# Mutating a helical minibinder against a Halalkalibacter oceani transcriptional repressor

The target was a transcriptional repressor from Halalkalibacter oceani, or possibly one domain of it.

Target sequence: MEKQTELALAKLKANGIRITPQRLAIYRNLLKKEHPTANELYQSVKVDFPSVSYATVYNTLRSLKKKGIIKELNFGETIHYDAVTDHHYHVICTTCGKVVDLHYPYLEEIDQYAAKRTKYKITHHHLVFYGICKTCQLASPVYGTSQRM

Starting binder sequence: MLSKKEIKEALKKVIKAKMEVLYEKIDAADEEYIRLEKSGELTEEAKAEDKAEDKAFQKANNKLFDELEELDNQ

A model of the two together, with the target as the first chain:
């Protein structure tokens, strides 16, 4: 059993997830991918588990989310999943849809400002950056270094 | 007066609500399995009952997804 598999198994057990080979495979694939969709996970897991159903993948992701092991990233038309639960922000490429993590301290001051201005009890905020990733910049004459505007 | 699209979306909401009820039952079964496993009470009879129940859950889950797919194809 790989060390990564042992760590994934321990994480699931510690958080009250009933262990099955398919659930472990789903979680391991999620850990290896950068913010996959449910369909991307389904296609990946199906390589090693041809009998897995999309319904099983969906239910597993719901269970992992409910237990706080993963979170949903809903920044557009498709839901992505993130196994990194420590606070961080995200950057989305508007050309290709790639999502990367931005590890930056929680911006408590913006919550405090919002509370002062609105008189709401602020519980949290979300912050997403949108831009053009390096690969898409290099592939496009409009965004490339040699032909900006 | 509801459009064809609005009726389709209402039907999808009903199916998704049924899915949540099913998933709550699956959650409860998983919790019971874990409890039995930790307490050493996971007998062969309990495993057989769980396997039969899981097969029924799996069938119900797949059927609900098939119903959603049928609506999207209309």
């Amino acid at each position: 059993m790989e060390k990564q598999t042992e760590l994934a198994l321990a994480k699931l057990k510690a958080n009250g997830i009933r262990i099955t080979p398919q659930r472990l495979a789903i979680y391991r694939n999620l850990l290896k991918k950068e913010h996959p969709t449910a369909n991307e996970l389904y296609q990946s897991v199906k390589v090693d588990f041809p009998s897995v159903s999309y319904a099983t993948v969906y239910n597993t992701l719901r269970s992992l989310k409910k237990k706080g092991i993963i979170k949903e990233l809903n920044f557009g038309e498709t839901i992505h999943y993130d196994a990194v639960t420590d606070h961080h922000y995200h950057v989305i490429c508007t050309t290709c849809g790639k999502v990367v993590d931005l590890h930056y301290p929680y911006l408590e001051e913006i919550d405090q400002y919002a509370a002062k201005r609105t008189k709401y009890k602020i519980t949290h905020h979300h912050l997403v950056f949108y831009g053009i990733c390096k690969t898409c910049q290099l592939a496009s004459p409009v965004y490339g270094t040699s032909q900006r505007m | 007066m509801l459009s064809k699209k609005e009726i389709k979306e209402a039907l999808k909401k009903v199916i998704k609500a049924k899915m949540e009820v099913l998933y709550e039952k699956i959650d409860a079964a998983d919790e019971e399995y874990i409890r039995l496993e930790k307490s050493g009470e996971l007998t062969e009879e309990a495993k057989a009952e769980d396997k039969a129940e899981d097969k029924a859950f799996q069938k119900a889950n797949n059927k609900l997804f098939d119903e959603l797919e049928e609506l999207d194809n209309q």

All structures, and all judgments of whether binding rose, fell or held, were computed rather than measured.

## Trial 1

Placing D27T, E31Q and F65Y in the starting design, the first template, shifted predicted binding very unfavorably. The variant could not be placed reliably on the target, so only the old contacts offered clues. Binder Asp27 had formed salt bridges with target Arg62 and Lys66, while Glu31 had grazed target Lys67. Phe65, on the binder's second helix, had rested against target Tyr54, Ala55 and Tyr58, where an added hydroxyl might have been hard to accommodate.

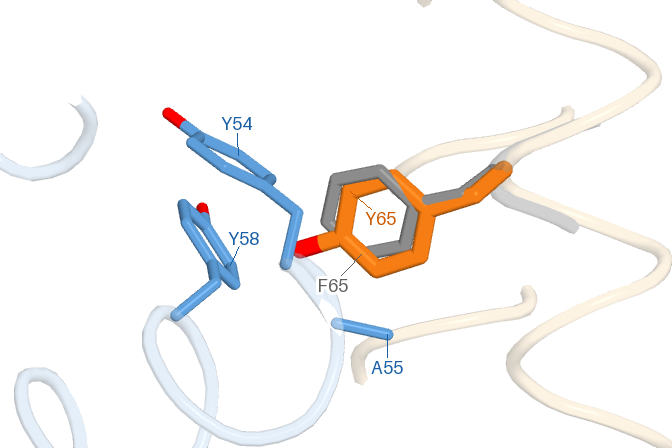
F65Y laid onto the template's pose near target Tyr54, Ala55 and Tyr58, with the old side chain gray, the new one orange and target residues blue. These views use one predicted model apiece and draw its polar contacts as dashes; the text counts only contacts that most of the models share.

## Trial 2

For E20G, D30H and N62Y, the computed comparison with the template read much worse, and no dependable complex emerged. The mutations removed the acids that had paired binder Glu20 with target Arg62 and binder Asp30 with target Arg18 and Arg23. Binder Asn62, hydrogen-bonded to target Ser53, became a bulky ring. Any of these could have mattered, as could glycine's tendency to loosen a helix.

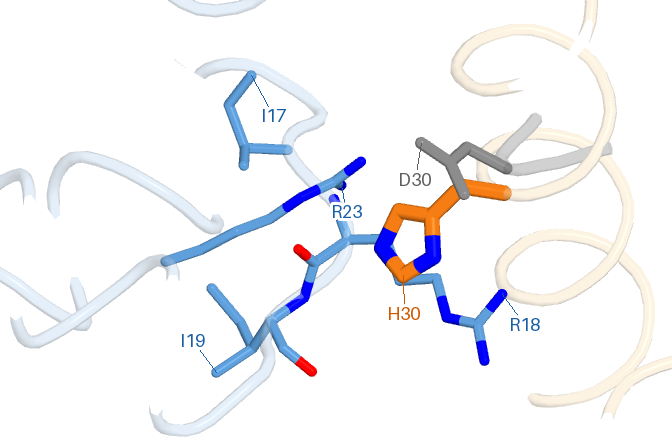
D30H superimposed on the template's pose, with target Arg18 and Arg23.

## Trial 3

The binder was changed by Y33W, and a predicted enhancement followed. On the binder's first helix, Tyr33 had lain against Arg18 in a target loop, and tryptophan kept that contact. Its broader, electron-rich ring probably made a better surface for the arginine. This variant became the template.

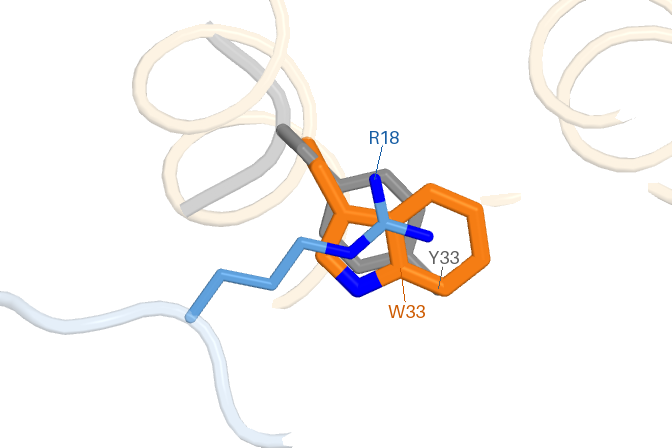
Y33W beside target Arg18.

## Trial 4

The mutant carrying Y23W, E24P, I26E and D30N had greatly diminished predicted binding, and its position on the target was uncertain. Binder Tyr23 had fitted against target Tyr58, Asn59 and Arg62, and Ile26 had brushed target Arg23 and Asn59. Proline removed binder Glu24's salt bridges to target Arg62 and Lys66 and risked kinking the first helix. Asparagine kept the shape of binder Asp30 without its charge.

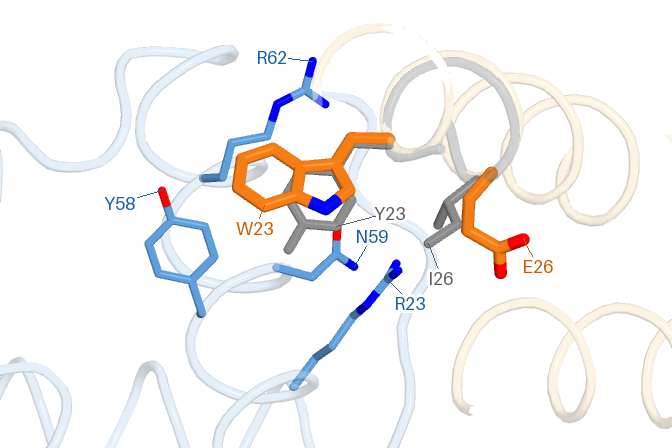
Y23W and I26E laid onto the template's pose, with target Arg23, Tyr58, Asn59 and Arg62.

## Trial 5

Judged against the template, the E20Q, I26R, D30S and N61D variant had a far looser predicted hold. No trustworthy binding mode was found. The binder lost the acids at 20 and 30 and gained a positive charge at 26, near target Arg23, which may have repelled it. Binder Asp61 also lacked the amide with which Asn61 could donate a hydrogen bond to the backbone of target Ala55.

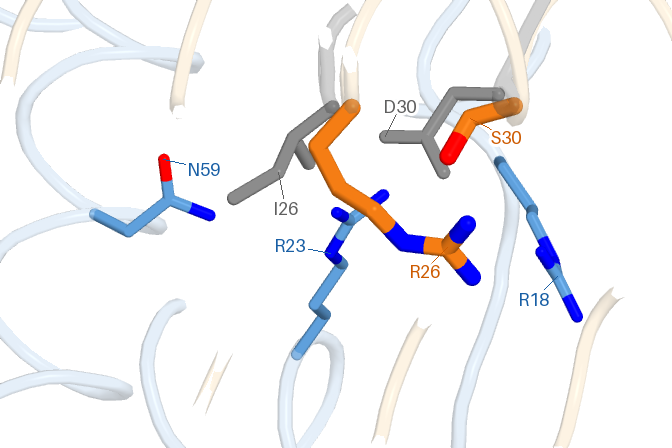
D30S and I26R overlaid on the template's pose, with target Arg18, Arg23 and Asn59.

## Trial 6

One would expect the E20S, N61W and N62S variant to bind much more weakly than the template. Its placement was unresolved. Binder Asn61 and Asn62 had met target Ala55 and Ser53 at close range, so tryptophan may have been too large and serine too short. Serine at binder position 20 could not replace the salt bridge to target Arg62.

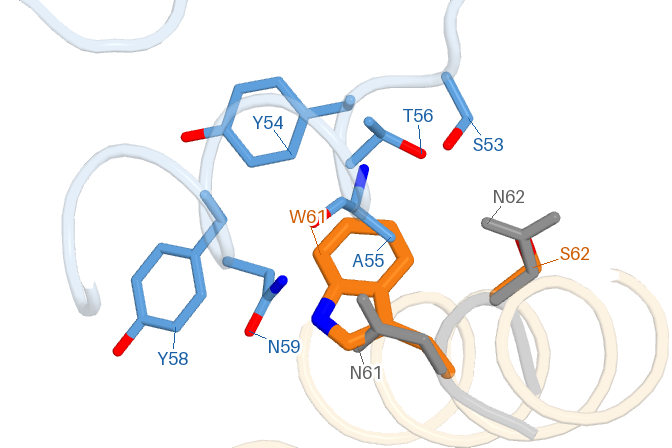
N61W and N62S laid onto the template's pose, with target Ser53, Ala55 and their neighbors.

## Trial 7

Introducing Y23Q, E24D and F65L moved predicted binding sharply downward, leaving no reliable model of the complex. The binder gave up both aromatic rings that had touched target Tyr58, and its acid at 24 became shorter. Lost packing surface was a plausible cause, though these mutations were not tested separately.

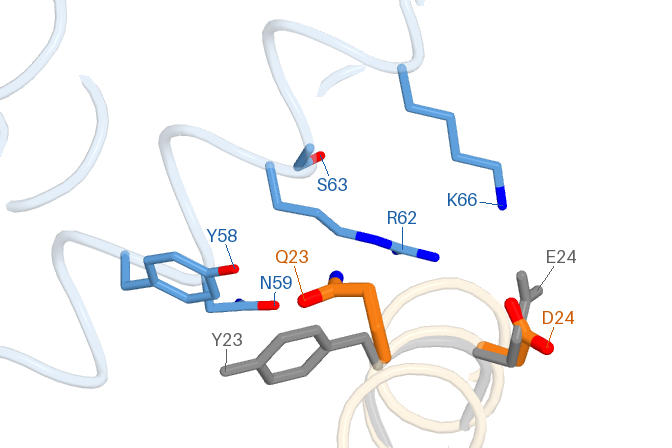
Y23Q and E24D superimposed on the template's pose, with target Tyr58, Asn59, Arg62 and Lys66.

## Trial 8

With Y23F, D27W and D54M, the computed verdict against the template was better. Binder Phe23 still lay against target Asn59 and Arg62 but exchanged Tyr58 for Ser63, and binder Met19 also left target Tyr58. Binder Trp27 traded the aspartate's salt bridges for packing on target Ser63, Lys66 and Lys67, while binder Met54 made a glancing new contact with target Arg18.

Lysines have long hydrocarbon stems, so covering them with a ring may have repaid the lost charge pairing. No mutation could be credited alone, and all three entered the template.

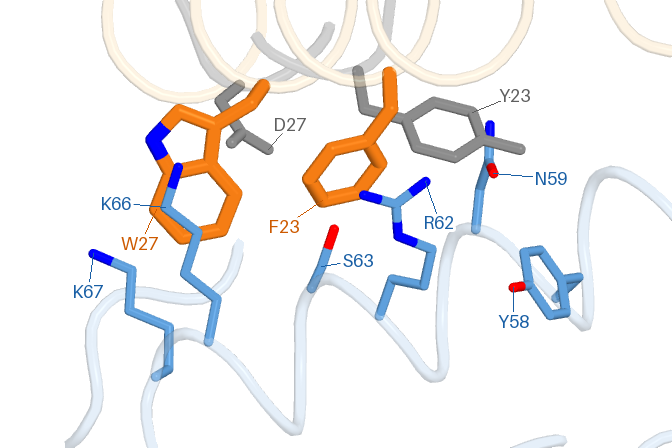
Y23F and D27W with target Asn59, Arg62, Ser63, Lys66 and Lys67.

## Trial 9

The binder next received E20D, N62T and F65L, and severe predicted impairment followed. Binder Asp20 kept the salt bridge to target Arg62. Binder Thr62, however, lost the hydrogen bond to target Ser53 and only skimmed Ala55, while binder Leu65 reached target Tyr54 and Ala55 but not Tyr58. Binder Phe23 also left target Asn59.

Binder Met19 regained target Tyr58, and binder Gln58 formed hydrogen bonds to target Ser53 and Thr56. These gains apparently did not offset the losses.

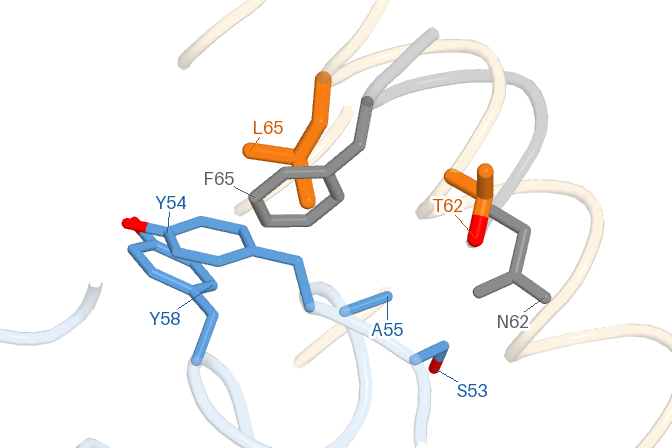
F65L and N62T with target Ser53, Tyr54, Ala55 and Tyr58.

## Trial 10

In the D30E, E31R, D50L and F65M mutant, predicted binding was heavily diminished, with no credible docked arrangement. Arginine reversed the charge of binder Glu31, by then paired with target Lys67, and leucine removed binder Asp50's salt bridge to target Arg18. The binder's acid at 30 grew longer, and its ring at 65 became a flexible chain. A poorer charge match was one likely contributor.

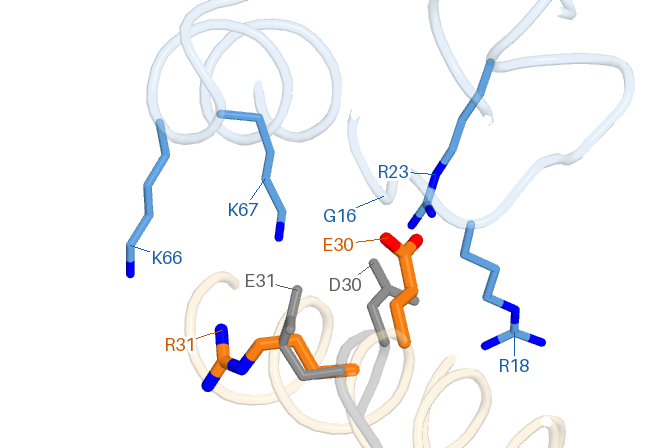
D30E and E31R laid onto the template's pose, with target Arg18, Arg23, Lys66 and Lys67.

## Trial 11

Relative to the template, E24D, W27Y, D30W and W33T gave a much looser modelled grip and no settled pose. Target Arg18 stood to lose both the charge of binder Asp30 and the ring of binder Trp33. Smaller side chains at binder positions 24 and 27 may also have weakened contact around target Lys66.

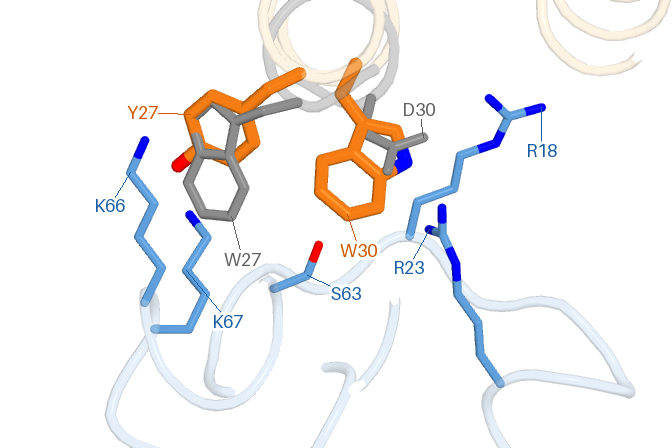
W27Y and D30W overlaid on the template's pose, with target Arg18, Arg23, Ser63, Lys66 and Lys67.

## Trial 12

The E31Q, N61K, N62Y and F65L variant would be expected to bind far more weakly than the template. It could not be positioned with confidence. Glutamine neutralized the binder's partner for target Lys67. The other mutations remade the binder patch facing target Ser53 through Tyr58, where larger residues at 61 and 62 might have caused crowding.

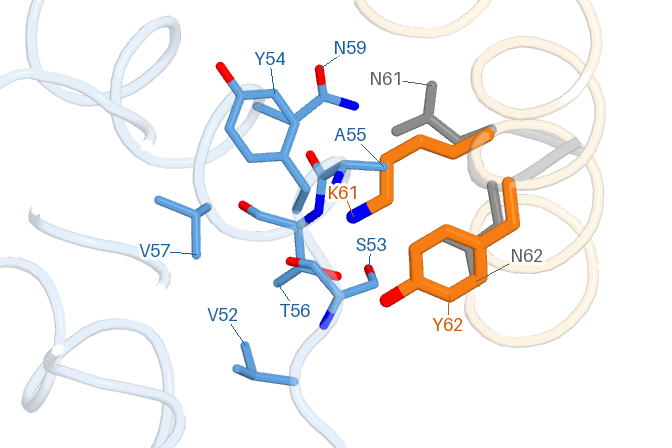
N62Y and N61K laid onto the template's pose, with target Ser53, Ala55, Thr56 and Asn59.

## Trial 13

Putting E20N, F23I and E24Q into the template shifted computed binding strongly for the worse, and the binding mode became uncertain. Neutral amides replaced the binder acids paired with target Arg62 and Lys66. Between those acids, branched isoleucine probably could not reproduce the flat ring's fit against target Asn59, Arg62 and Ser63.

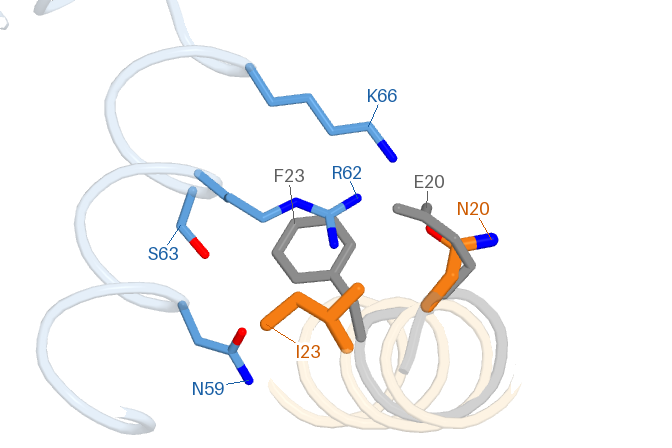
F23I and E20N superimposed on the template's pose, with target Asn59, Arg62, Ser63 and Lys66.

## Trial 14

For E20D, E24D and I26F, the prediction came out far worse than for the template. Binder Asp20 still paired with target Arg62, and binder Phe26 packed on target Asn59, which isoleucine had only grazed. Binder Asp24 no longer held target Lys66, and binder Asn62 lost its hydrogen bond to target Ser53. These modest changes did not readily explain so large a drop.

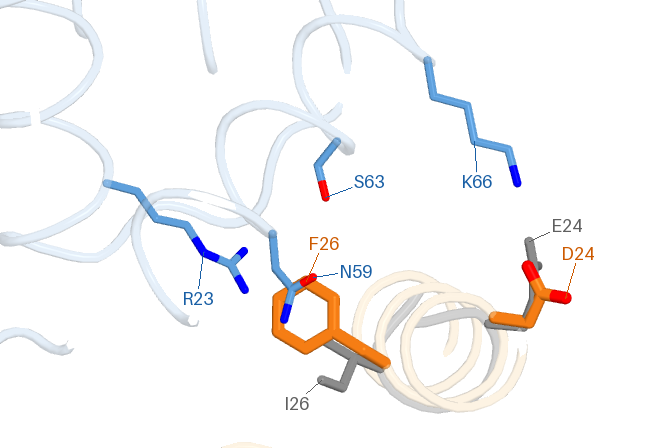
I26F and E24D with target Arg23, Asn59, Ser63 and Lys66.

## Trial 15

Changing the binder by E20V, E24D, W27A and N62I brought a major predicted impairment, without a dependable structure for the complex. Alanine removed the ring that had covered target Ser63, Lys66 and Lys67. Valine and isoleucine could not supply the polar contacts that binder Glu20 and Asn62 had made with target Arg62 and Ser53.

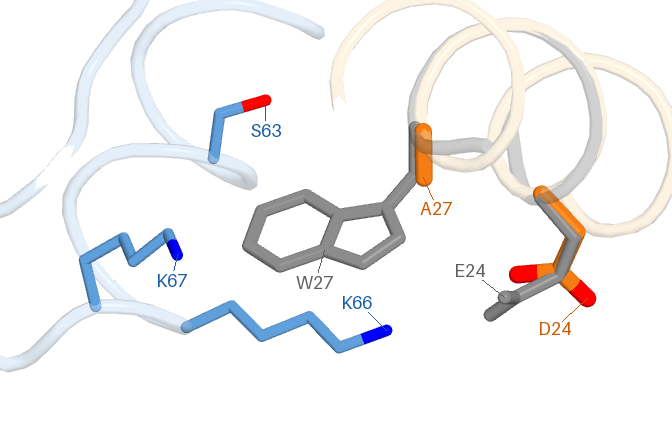
W27A and E24D laid onto the template's pose, with target Ser63, Lys66 and Lys67.

## Trial 16

The single mutant D30A showed drastically diminished predicted binding and no convincing placement. Binder Asp30 had packed against target Arg18 and bridged it and Arg23. Because alanine suits helices well, loss of the carboxylate was the likeliest explanation. This may also have contributed to earlier losses involving position 30, although the glutamate variant had kept the charge and other mutations had accompanied each substitution.

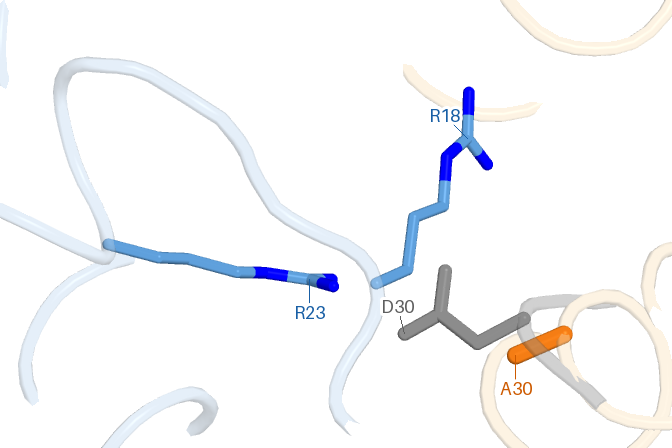
D30A overlaid on the template's pose, with target Arg18 and Arg23.

## Trial 17

Judged against the template, the V14A, K16R, E53K and Q58D variant had a firmer predicted hold. Binder positions 14, 16 and 53 made no lasting target contact before or after. Binder Asp58, unlike the template's glutamine, hydrogen-bonded to target Ser53 and Thr56. Binder Asn62 now bonded to the backbone of target Ala55, and binder Ile26 settled against target Asn59, while binder Glu24 lost its salt bridge to target Lys66.

A carboxylate accepts hydrogen bonds well from hydroxyls, making Asp58 a plausible but unisolated source of the gain. All four mutations were kept.

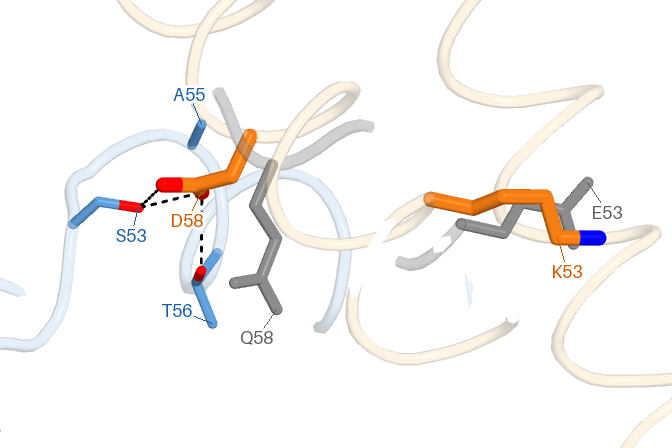
Q58D and E53K with target Ser53, Ala55 and Thr56.

## The resulting design

The best design came from trial 17 and carried V14A, K16R, Y23F, D27W, Y33W, E53K, D54M and Q58D. It was predicted to bind far better than the starting design, with a confidently modelled interface.

Final binder sequence: MLSKKEIKEALKKAIRAKMEVLFEKIWAADEEWIRLEKSGELTEEAKAEDKAKMKAFDKANNKLFDELEELDNQ

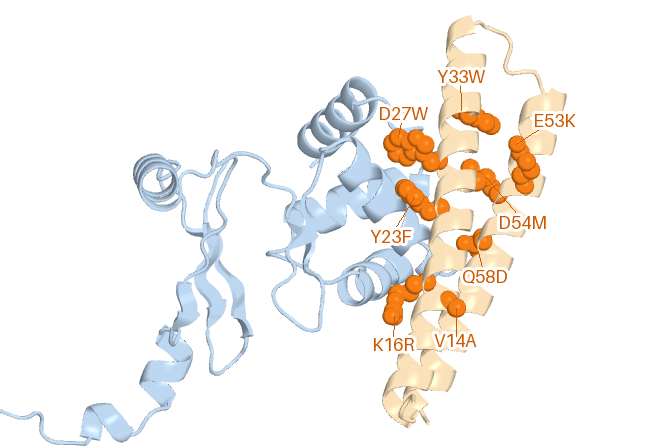
The whole final complex, with the target pale blue, the binder pale orange and side chains that differ from the start as orange spheres.

## What this target wants from a binder

The predictions favored acids and aromatic rings facing the target's basic residues. The clearest evidence was for binder Asp30, bridging target Arg18 and Arg23, and binder Trp33, lying against target Arg18, since each was tested alone. Binder Ile34 and Asp50 completed that site.

Along the target helix, the favored design paired binder Glu20 with target Arg62 and binder Glu31 with target Lys67. Binder Phe23 and Trp27 covered the stretch from target Asn59 to Lys67, with binder Ile26 beside target Asn59. On its second helix, the binder did best with short polar side chains, Asp58, Asn61 and Asn62, against target Ser53, Ala55 and Thr56, and with Phe65 against target Tyr54, Ala55 and Tyr58.

The predictions argued most directly against removing the binder's acid at 30. More tentatively, because the mutations came in groups, they disfavored altering Glu20, positive charge at 26 or 31, nonaromatic residues at 23 or 65, bulky residues at 61 or 62, and proline or glycine in the first helix. Not every salt bridge needed preserving: those from binder positions 24 and 27 disappeared in designs whose predicted binding improved.